# Nanobody variants against an anti-sigma B factor antagonist

The target is an anti-sigma B factor antagonist from Gammaproteobacteria.

Target sequence: MASDVTFRIEGDTLHLAGVLDRDAVTELWPQLVRGLGPLRQLDLQTVERIDSAGLALVSELAARLRAQGGGNVTGTPAGLQELCAAYRLSPTLDFNASSAGS

Starting nanobody, numbered sequentially along the chain: EVQLVESGGGVVQPGRSLRLSCAASGFTFFAYGMHWVRQAPGKGLEWIGNIGFLGSTNYNPSLKSLVTISRDDSTNTLYLQMNSLRAEDTAIYYCARGSPMDVSGEPENYGDLSWGKGTLVTVSS

Modelled complex:
């Protein structure tokens, strides 16, 4: 079964679209690990839904973008808020936001 | 920074069971595959097994019946349950962080892992 997920890089923003599930993560991660370059933002606004595998992907992406001085995450796909609560993550996927505020 | 701290080692009698823990911090624990590796005195590294970021496990075939690896992503803790311990299980036990989103088994390059300090298990009567 082929995944329906896609990504697009525009400026400093990585845009994801479709359903972020196990199949999507397996397809996307090898491509994205090579291409994070100057990216600063992660856009999930066109992601339809996300499961725990998808959360792992976007959480790692956000952490890596934050290490580059960015890491802003937009969008609230179906499932995101409940999964973030289960993993003790903020909905913006910010693990160490206490010193930065918002 | 990545930190992995093993605990639960000590002296234990043959035939007993022991559970080791690895407390993880400084990274998105649930997104990473995690490994247990041991080193007996004077020997090389022996891979025990791993647990992938989706919870699937792979084990060294020679140890599979004796060990169970589990993880608790809510507390960022990796576990190794060992049963029916023998004198040859005396070793330093390390937890190690693998690649993110990796579902494969034994690592191809142990130098790519992030390692804990280890915890000593001595099996002695």
């Amino acid at each position: 079964m082929a995944s329906d997920v896609t990504f697009r890089i525009e400026g400093d923003t990585l845009h994801l679209a479709g359903v972020l599930d196990r199949d999507a993560v397996t397809e996307l991660w090898p491509q994205l690990v090579r291409g994070l370059g100057p990216l600063r933002q992660l856009d999930l606004q066109t992601v339809e839904r996300i499961d725990s595998a998808g959360l792992a992907l976007v959480s790692e992406l956000a952490a890596r973008l934050r290490a580059q001085g960015g890491g802003n995450v937009t969008g609230t796909p179906a499932g995101l808020q409940e999964l973030c609560a289960a993993y003790r993550l903020s909905p913006t996927l910010d693990f160490n936001a206490s010193s930065a505020g918002s | 920074e990545v930190q992995l701290v093993e605990s639960g080692g000590g002296v234990v009698q043959p035939g007993r069971s022991l559970r080791l823990s690895c407390a993880a911090s400084g990274f998105t624990f649930f997104a990473y595959g995690m490994h247990w590796v041991r080193q007996a005195p004077g020997k090389g590294l022996e891979w025990i097994g791993n647990i992938g970021f989706l919870g699937s496990t792979n084990y060294n075939p020679s140890l599979k019946s004796l060990v169970t690896i589990s993880r608790d992503d809510s507390t960022n803790t990796l576990y190794l349950q060992m049963n029916s311990l023998r004198a040859e299980d005396t070793a330093i036990y390390y937890c190690a962080r693998g690649s993110p989103m990796d579902v494969s088994g034994e690592p191809e390059n142990y130098g790519d892992l992030s390692w804990g300090k280890g915890t000593l298990v001595t099996v002695s009567s």

All structures and binding changes here are computed predictions, not laboratory measurements.

## 1. Val103 to Glu

The binder's Val103, in CDR3, has no steady contact with the target. One would expect the Glu variant to bind more weakly than the starting design, which remains the current lead. The variant cannot be placed reliably on the target, so contacts offer no explanation.

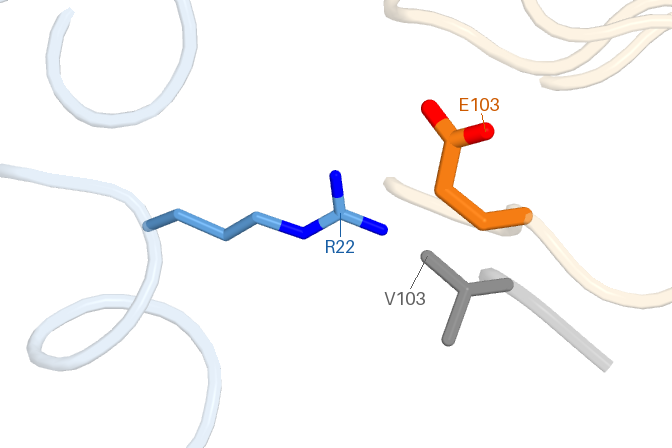
Val103 to Glu near target Arg22, with the old side chain gray, the new one orange and the target blue. Dashes in these pictures mark polar contacts in a single prediction; the description keeps to bonds found in a majority of the models.

## 2. Gly33 to Asn and Gly52 to Leu

Neither binder glycine, in CDR1 and CDR2 respectively, touches the target consistently. The predicted interface is better than the current lead's, and both substitutions carry forward. Neither new residue makes steady contact, and binder Pro100 loses its contact with target Glu60, so contacts do not explain the gain. Replacing flexible glycines may help shape the loops.

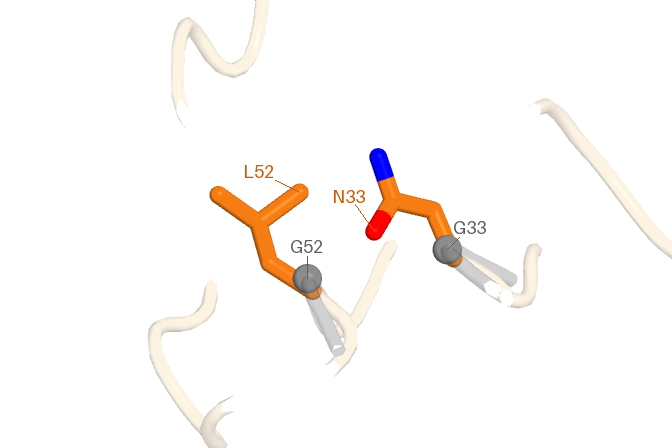
Gly33 to Asn and Gly52 to Leu, with no target residue close enough to draw.

## 3. Thr28 to Ile and Val103 to Glu

Thr28 in CDR1 rests against target Ser59 and Phe95 and hydrogen-bonds to Glu60, while binder Val103 now grazes target Arg22 and Thr26. Adding the pair is expected to tighten binding, and both join the current lead.

Ile28 trades the hydrogen bond for added packing against target Ala63, and binder Glu103 forms a salt bridge with target Arg22. Either could supply the gain. Since Glu103 alone fares worse in variant 1, any benefit from it probably depends on the other substitutions.

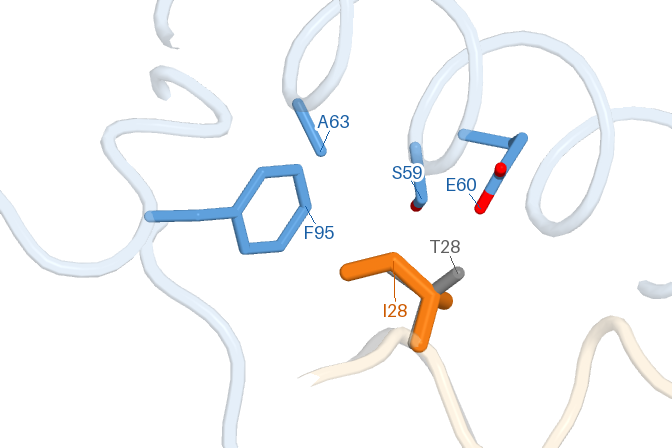
Thr28 to Ile beside target Ser59, Glu60, Ala63 and Phe95.

## 4. Ser99 to Asp and Met101 to Phe

In CDR3, Ser99 makes no steady contact, whereas Met101 nestles among target Val25, Trp29, Ala56, Leu57 and Glu60. By the model's reckoning, this variant binds far more weakly than the current lead. No dependable pose emerges. A rigid ring may fit this largely nonpolar patch poorly, though the added charge could also contribute.

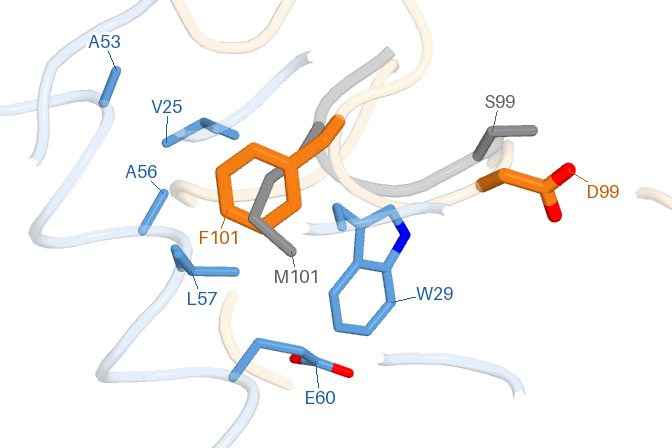
Ser99 to Asp and Met101 to Phe, overlaid on the earlier pose near target Val25, Trp29 and Leu57.

## 5. Ile28 to Trp and Phe30 to Val

In CDR1, Ile28 touches target Ser59, Ala63 and Phe95, and Phe30 lies against target Leu55, Ala56, Tyr87 and Leu89. The pair is notable for sharply impairing predicted binding. Its placement is uncertain, but Trp may crowd one site, or Val underfill the other.

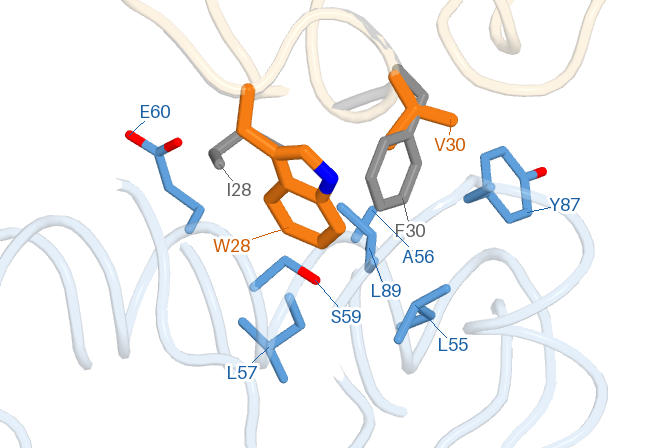
Ile28 to Trp and Phe30 to Val, overlaid on the earlier pose near target Leu55, Ser59 and Tyr87.

## 6. Leu54 to Phe and Met101 to Val

Leu54 in CDR2 contacts target Arg22 and Ala53, while binder Met101 covers the patch around target Trp29. One would expect much weaker binding than with the current lead. There is no reliable pose to inspect. Val may be too short, although the bulkier Phe54 could share the blame.

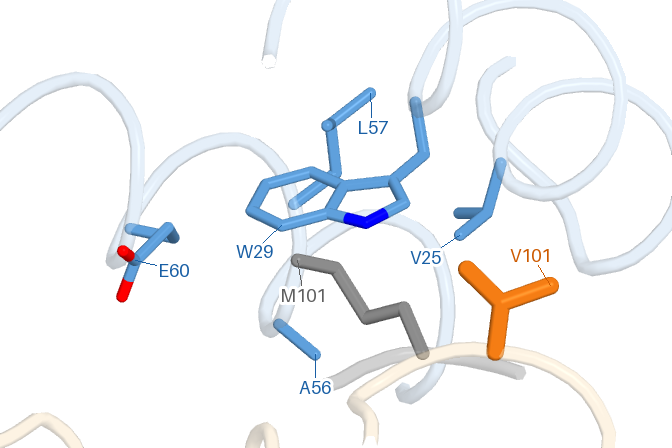
Met101 to Val beside target Val25, Trp29 and Leu57.

## 7. Phe30 to Trp and Glu103 to Lys

Binder Phe30 occupies the target's Leu55 and Tyr87 patch, and binder Glu103 pairs with target Arg22. The modelled interface is far worse than the current lead's, with no settled pose. Lys would put a positive charge near Arg22, and Trp may be oversized, but the effects cannot be separated.

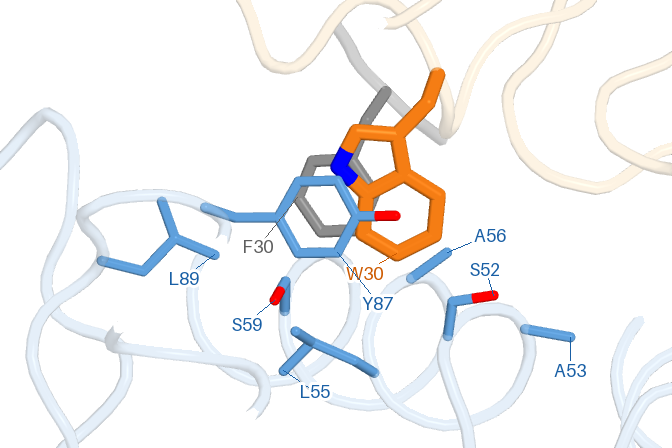
Phe30 to Trp beside target Leu55, Tyr87 and Leu89.

## 8. Met101 to Phe

Binder Met101, lying against target Val25, Trp29 and Leu57, now changes alone. Introducing Phe is predicted to make binding much weaker. Its contacts cannot be trusted, but this substitution suffices for a loss like variant 4's. The site probably needs methionine's flexibility as well as its nonpolar character.

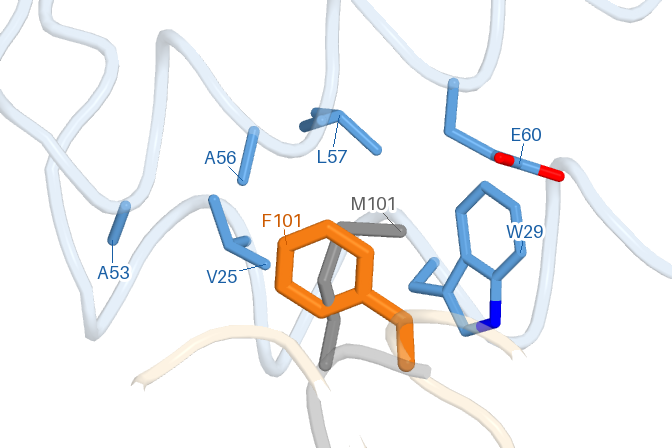
Met101 to Phe beside target Val25, Trp29 and Leu57.

## 9. Ala31 to Lys and Pro100 to Ala

Ala31 in CDR1 sits against target Ala56, and Pro100 in CDR3 against target Trp29. The model rates this variant a far weaker binder than the current lead and finds no convincing pose. Lys may not fit where a methyl group sits, or losing proline may loosen CDR3.

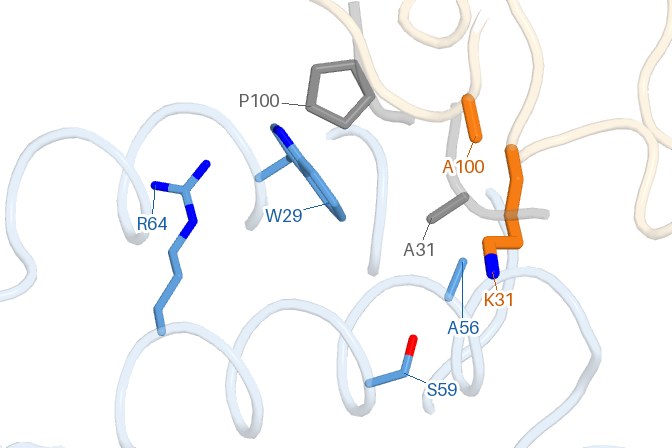
Ala31 to Lys and Pro100 to Ala beside target Trp29, Ala56, Ser59 and Arg64.

## 10. Phe30 to Ile

Binder Phe30 contacts target Leu55, Ala56, Tyr87 and Leu89. This substitution merits attention because it improves predicted binding, and it joins the current lead.

Ile30 keeps all those contacts except Leu89, while Phe53 in CDR2 gains one with target Val25. A more compact nonpolar side chain may let the neighbouring loop settle closer.

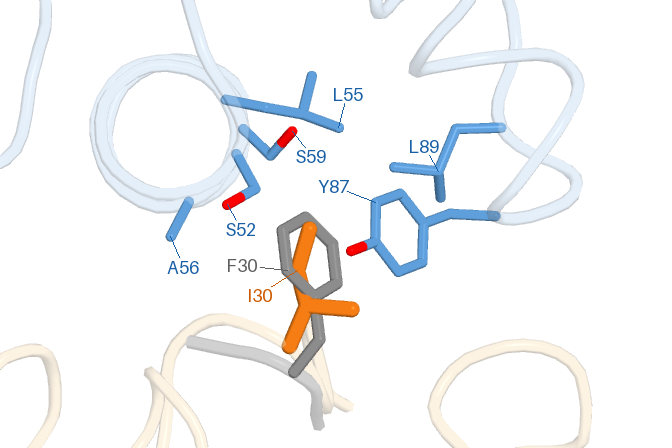
Phe30 to Ile beside target Leu55, Ala56, Tyr87 and Leu89.

## 11. Ala31 to Tyr and Met101 to Val

Both binder residues touch target Ala56, with Met101 also reaching the surrounding nonpolar patch. One would expect this variant to bind far more weakly than the current lead. Its pose is unresolved; excess bulk at 31 and lost reach at 101 are both plausible causes.

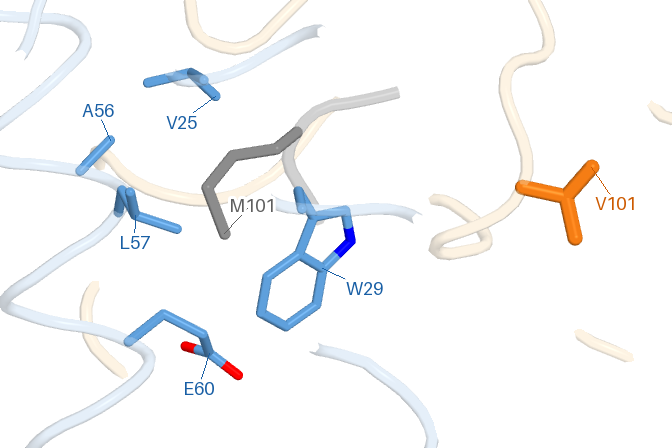
Met101 to Val, overlaid on the earlier pose near target Trp29, Ala56 and Leu57.

## 12. Ile30 to Phe and Ala31 to Val

Binder Ile30 meets target Leu55, Ala56 and Tyr87, and its neighbour Ala31 meets only Ala56. The predicted interface is worse than the current lead's. Phe30 regains target Leu89 and Val31 adds target Glu60, but binder Phe53 loses target Val25. Undoing variant 10 could explain the decline, so Val31's own effect is unclear.

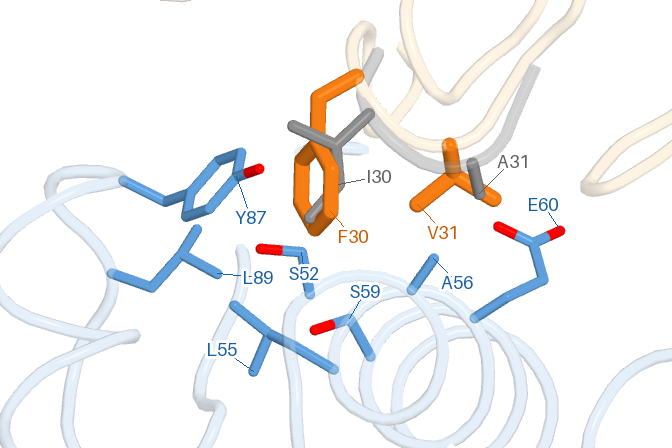
Ile30 to Phe and Ala31 to Val beside target Ala56, Glu60, Tyr87 and Leu89.

## 13. Met101 to Val

Binder Met101 spans target Val25, Trp29, Ala56, Leu57 and Glu60. Putting Val here is expected to weaken binding greatly, and no credible pose results. Although also nonpolar, this short, branched side chain probably cannot reach across the patch.

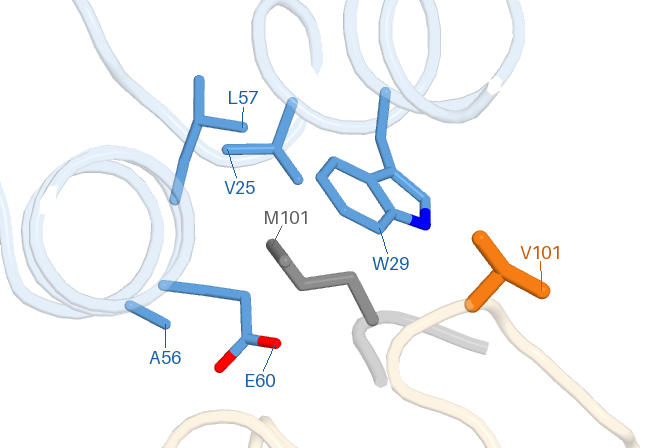
Met101 to Val, overlaid on the earlier pose near target Val25, Trp29 and Glu60.

## 14. Tyr32 to Lys

Tyr32 in CDR1 leans on target Glu60 and hydrogen-bonds to it. As modelled, the Lys variant is a far weaker binder than the current lead and cannot be placed reliably. An opposite charge apparently does not replace tyrosine's packing and hydrogen-bond geometry.

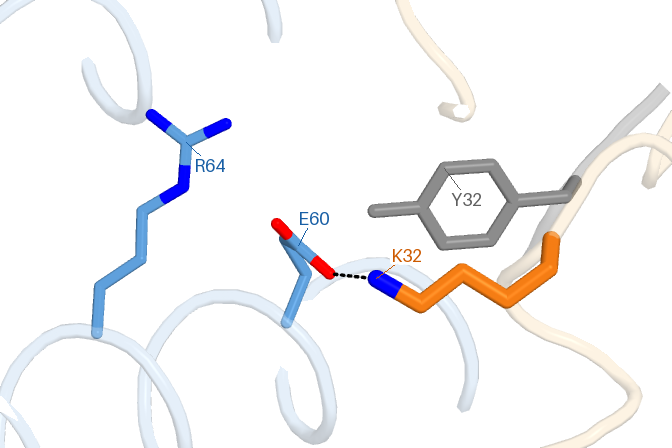
Tyr32 to Lys beside target Glu60 and Arg64.

## 15. Glu103 to Asp

Binder Glu103 forms the salt bridge with target Arg22. The substitution is instructive because it severely impairs predicted binding despite keeping the charge. The new contacts are uncertain, but Asp is one carbon shorter and may fall short of Arg22.

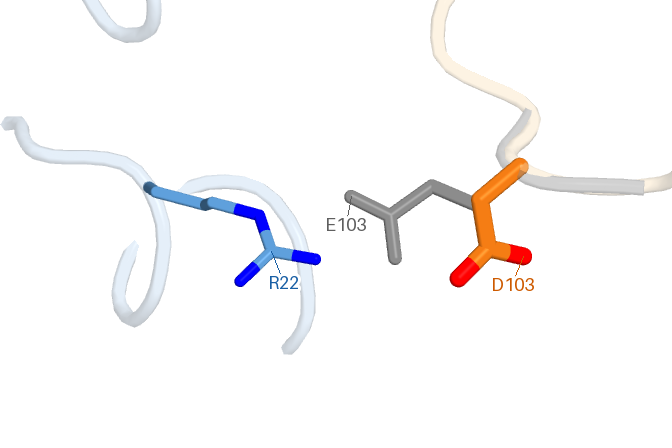
Glu103 to Asp, overlaid on the earlier pose near target Arg22.

## 16. Met101 to Phe

Binder Met101 keeps its contacts around target Trp29 now that Ile30 is present. One would again expect the Phe variant to bind much more weakly than the current lead. It still lacks a dependable pose, suggesting that Ile30 does nothing to accommodate the ring.

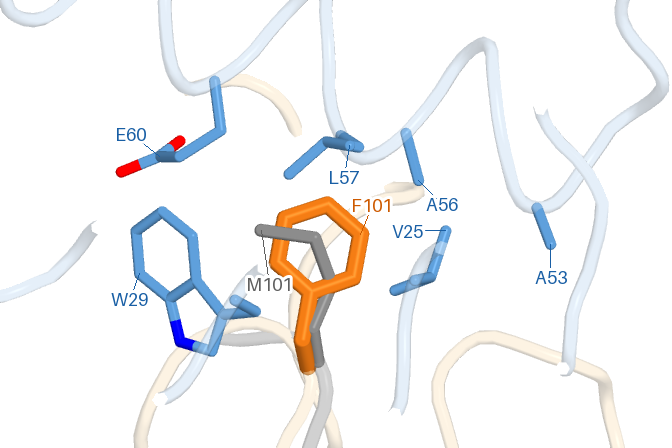
Met101 to Phe, overlaid on the earlier pose near target Val25, Trp29 and Leu57.

## 17. Ala31 to Val and Phe53 to Leu

Binder Ala31 touches target Ala56, and binder Phe53 covers target Val25, Ala53 and Ala56. The computed interface is far worse than the current lead's, with no clear pose. Val31 retains a pose in variant 12, which hints that losing the Phe53 ring matters, though no variant isolates it.

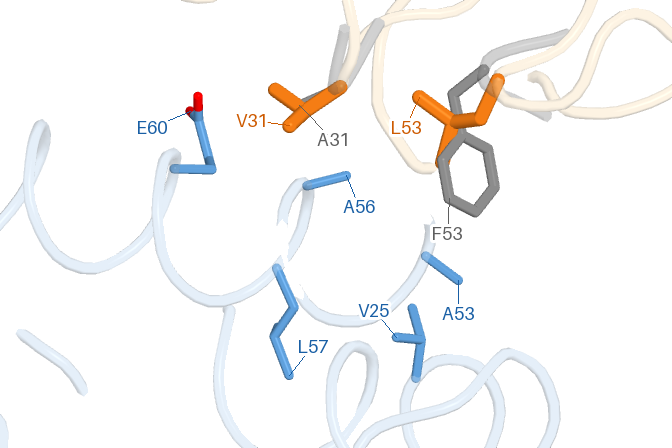
Ala31 to Val and Phe53 to Leu, overlaid on the earlier pose near target Val25, Ala53 and Ala56.

## 18. Ile28 to Leu and Ala31 to Leu

Binder Ile28 now rests on target Ser59 and Ala63, and binder Ala31 on target Ala56. Adding both leucines is predicted to make binding far weaker. The pose is unreliable; crowding at 31 or altered branching at 28 could be responsible.

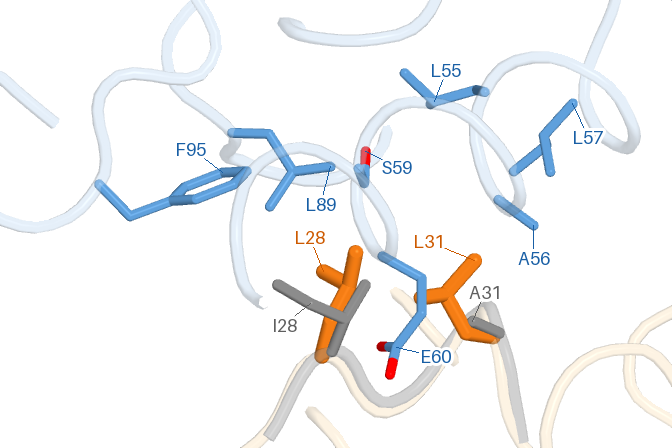
Ile28 to Leu and Ala31 to Leu, overlaid on the earlier pose near target Ala56, Ser59 and Phe95.

## What this target wants from a binder

Variant 10 ranks best overall, carrying Thr28 to Ile, Phe30 to Ile, Gly33 to Asn, Gly52 to Leu and Val103 to Glu. Its predicted binding is far better than the starting design's, though confidence in its interface is moderate.

Final sequence: EVQLVESGGGVVQPGRSLRLSCAASGFIFIAYNMHWVRQAPGKGLEWIGNILFLGSTNYNPSLKSLVTISRDDSTNTLYLQMNSLRAEDTAIYYCARGSPMDESGEPENYGDLSWGKGTLVTVSS

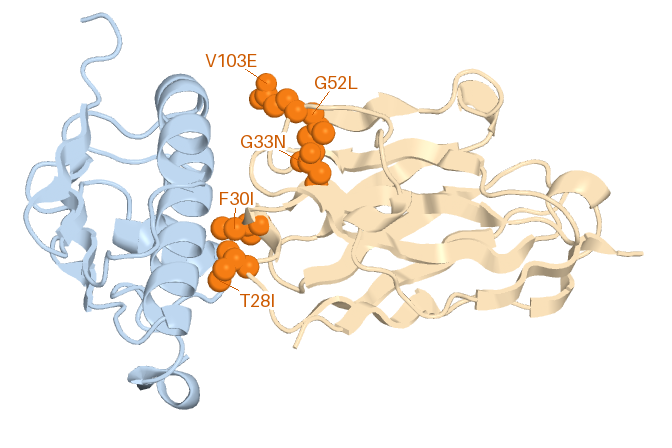
The final complex, with the target pale blue, the binder pale orange and side chains that differ from the start as orange spheres.

The predictions favor closely fitted nonpolar side chains against the target's helices around Ala56. The clearest preference is for long, flexible Met at binder position 101, where Phe and Val each cause large losses. At binder position 30, Ile outranks Phe. The favored polar contacts are binder Tyr32 with target Glu60 and, alongside the other retained substitutions, binder Glu103 with target Arg22. Complementary charge alone seems insufficient, so Lys32 and Asp103 are best avoided.

Evidence for the remaining binder positions comes only from paired substitutions. It favors Ile28, a small Ala31, aromatic Phe53, Leu54, and Pro100, which in the final model both touches target Trp29 and hydrogen-bonds to it through the backbone. Asn33 and Leu52 are favored together despite lacking steady target contacts. Extra bulk in CDR1 warrants caution: every variant that enlarges Ala31 or puts Trp at 28 or 30 is predicted to bind more weakly.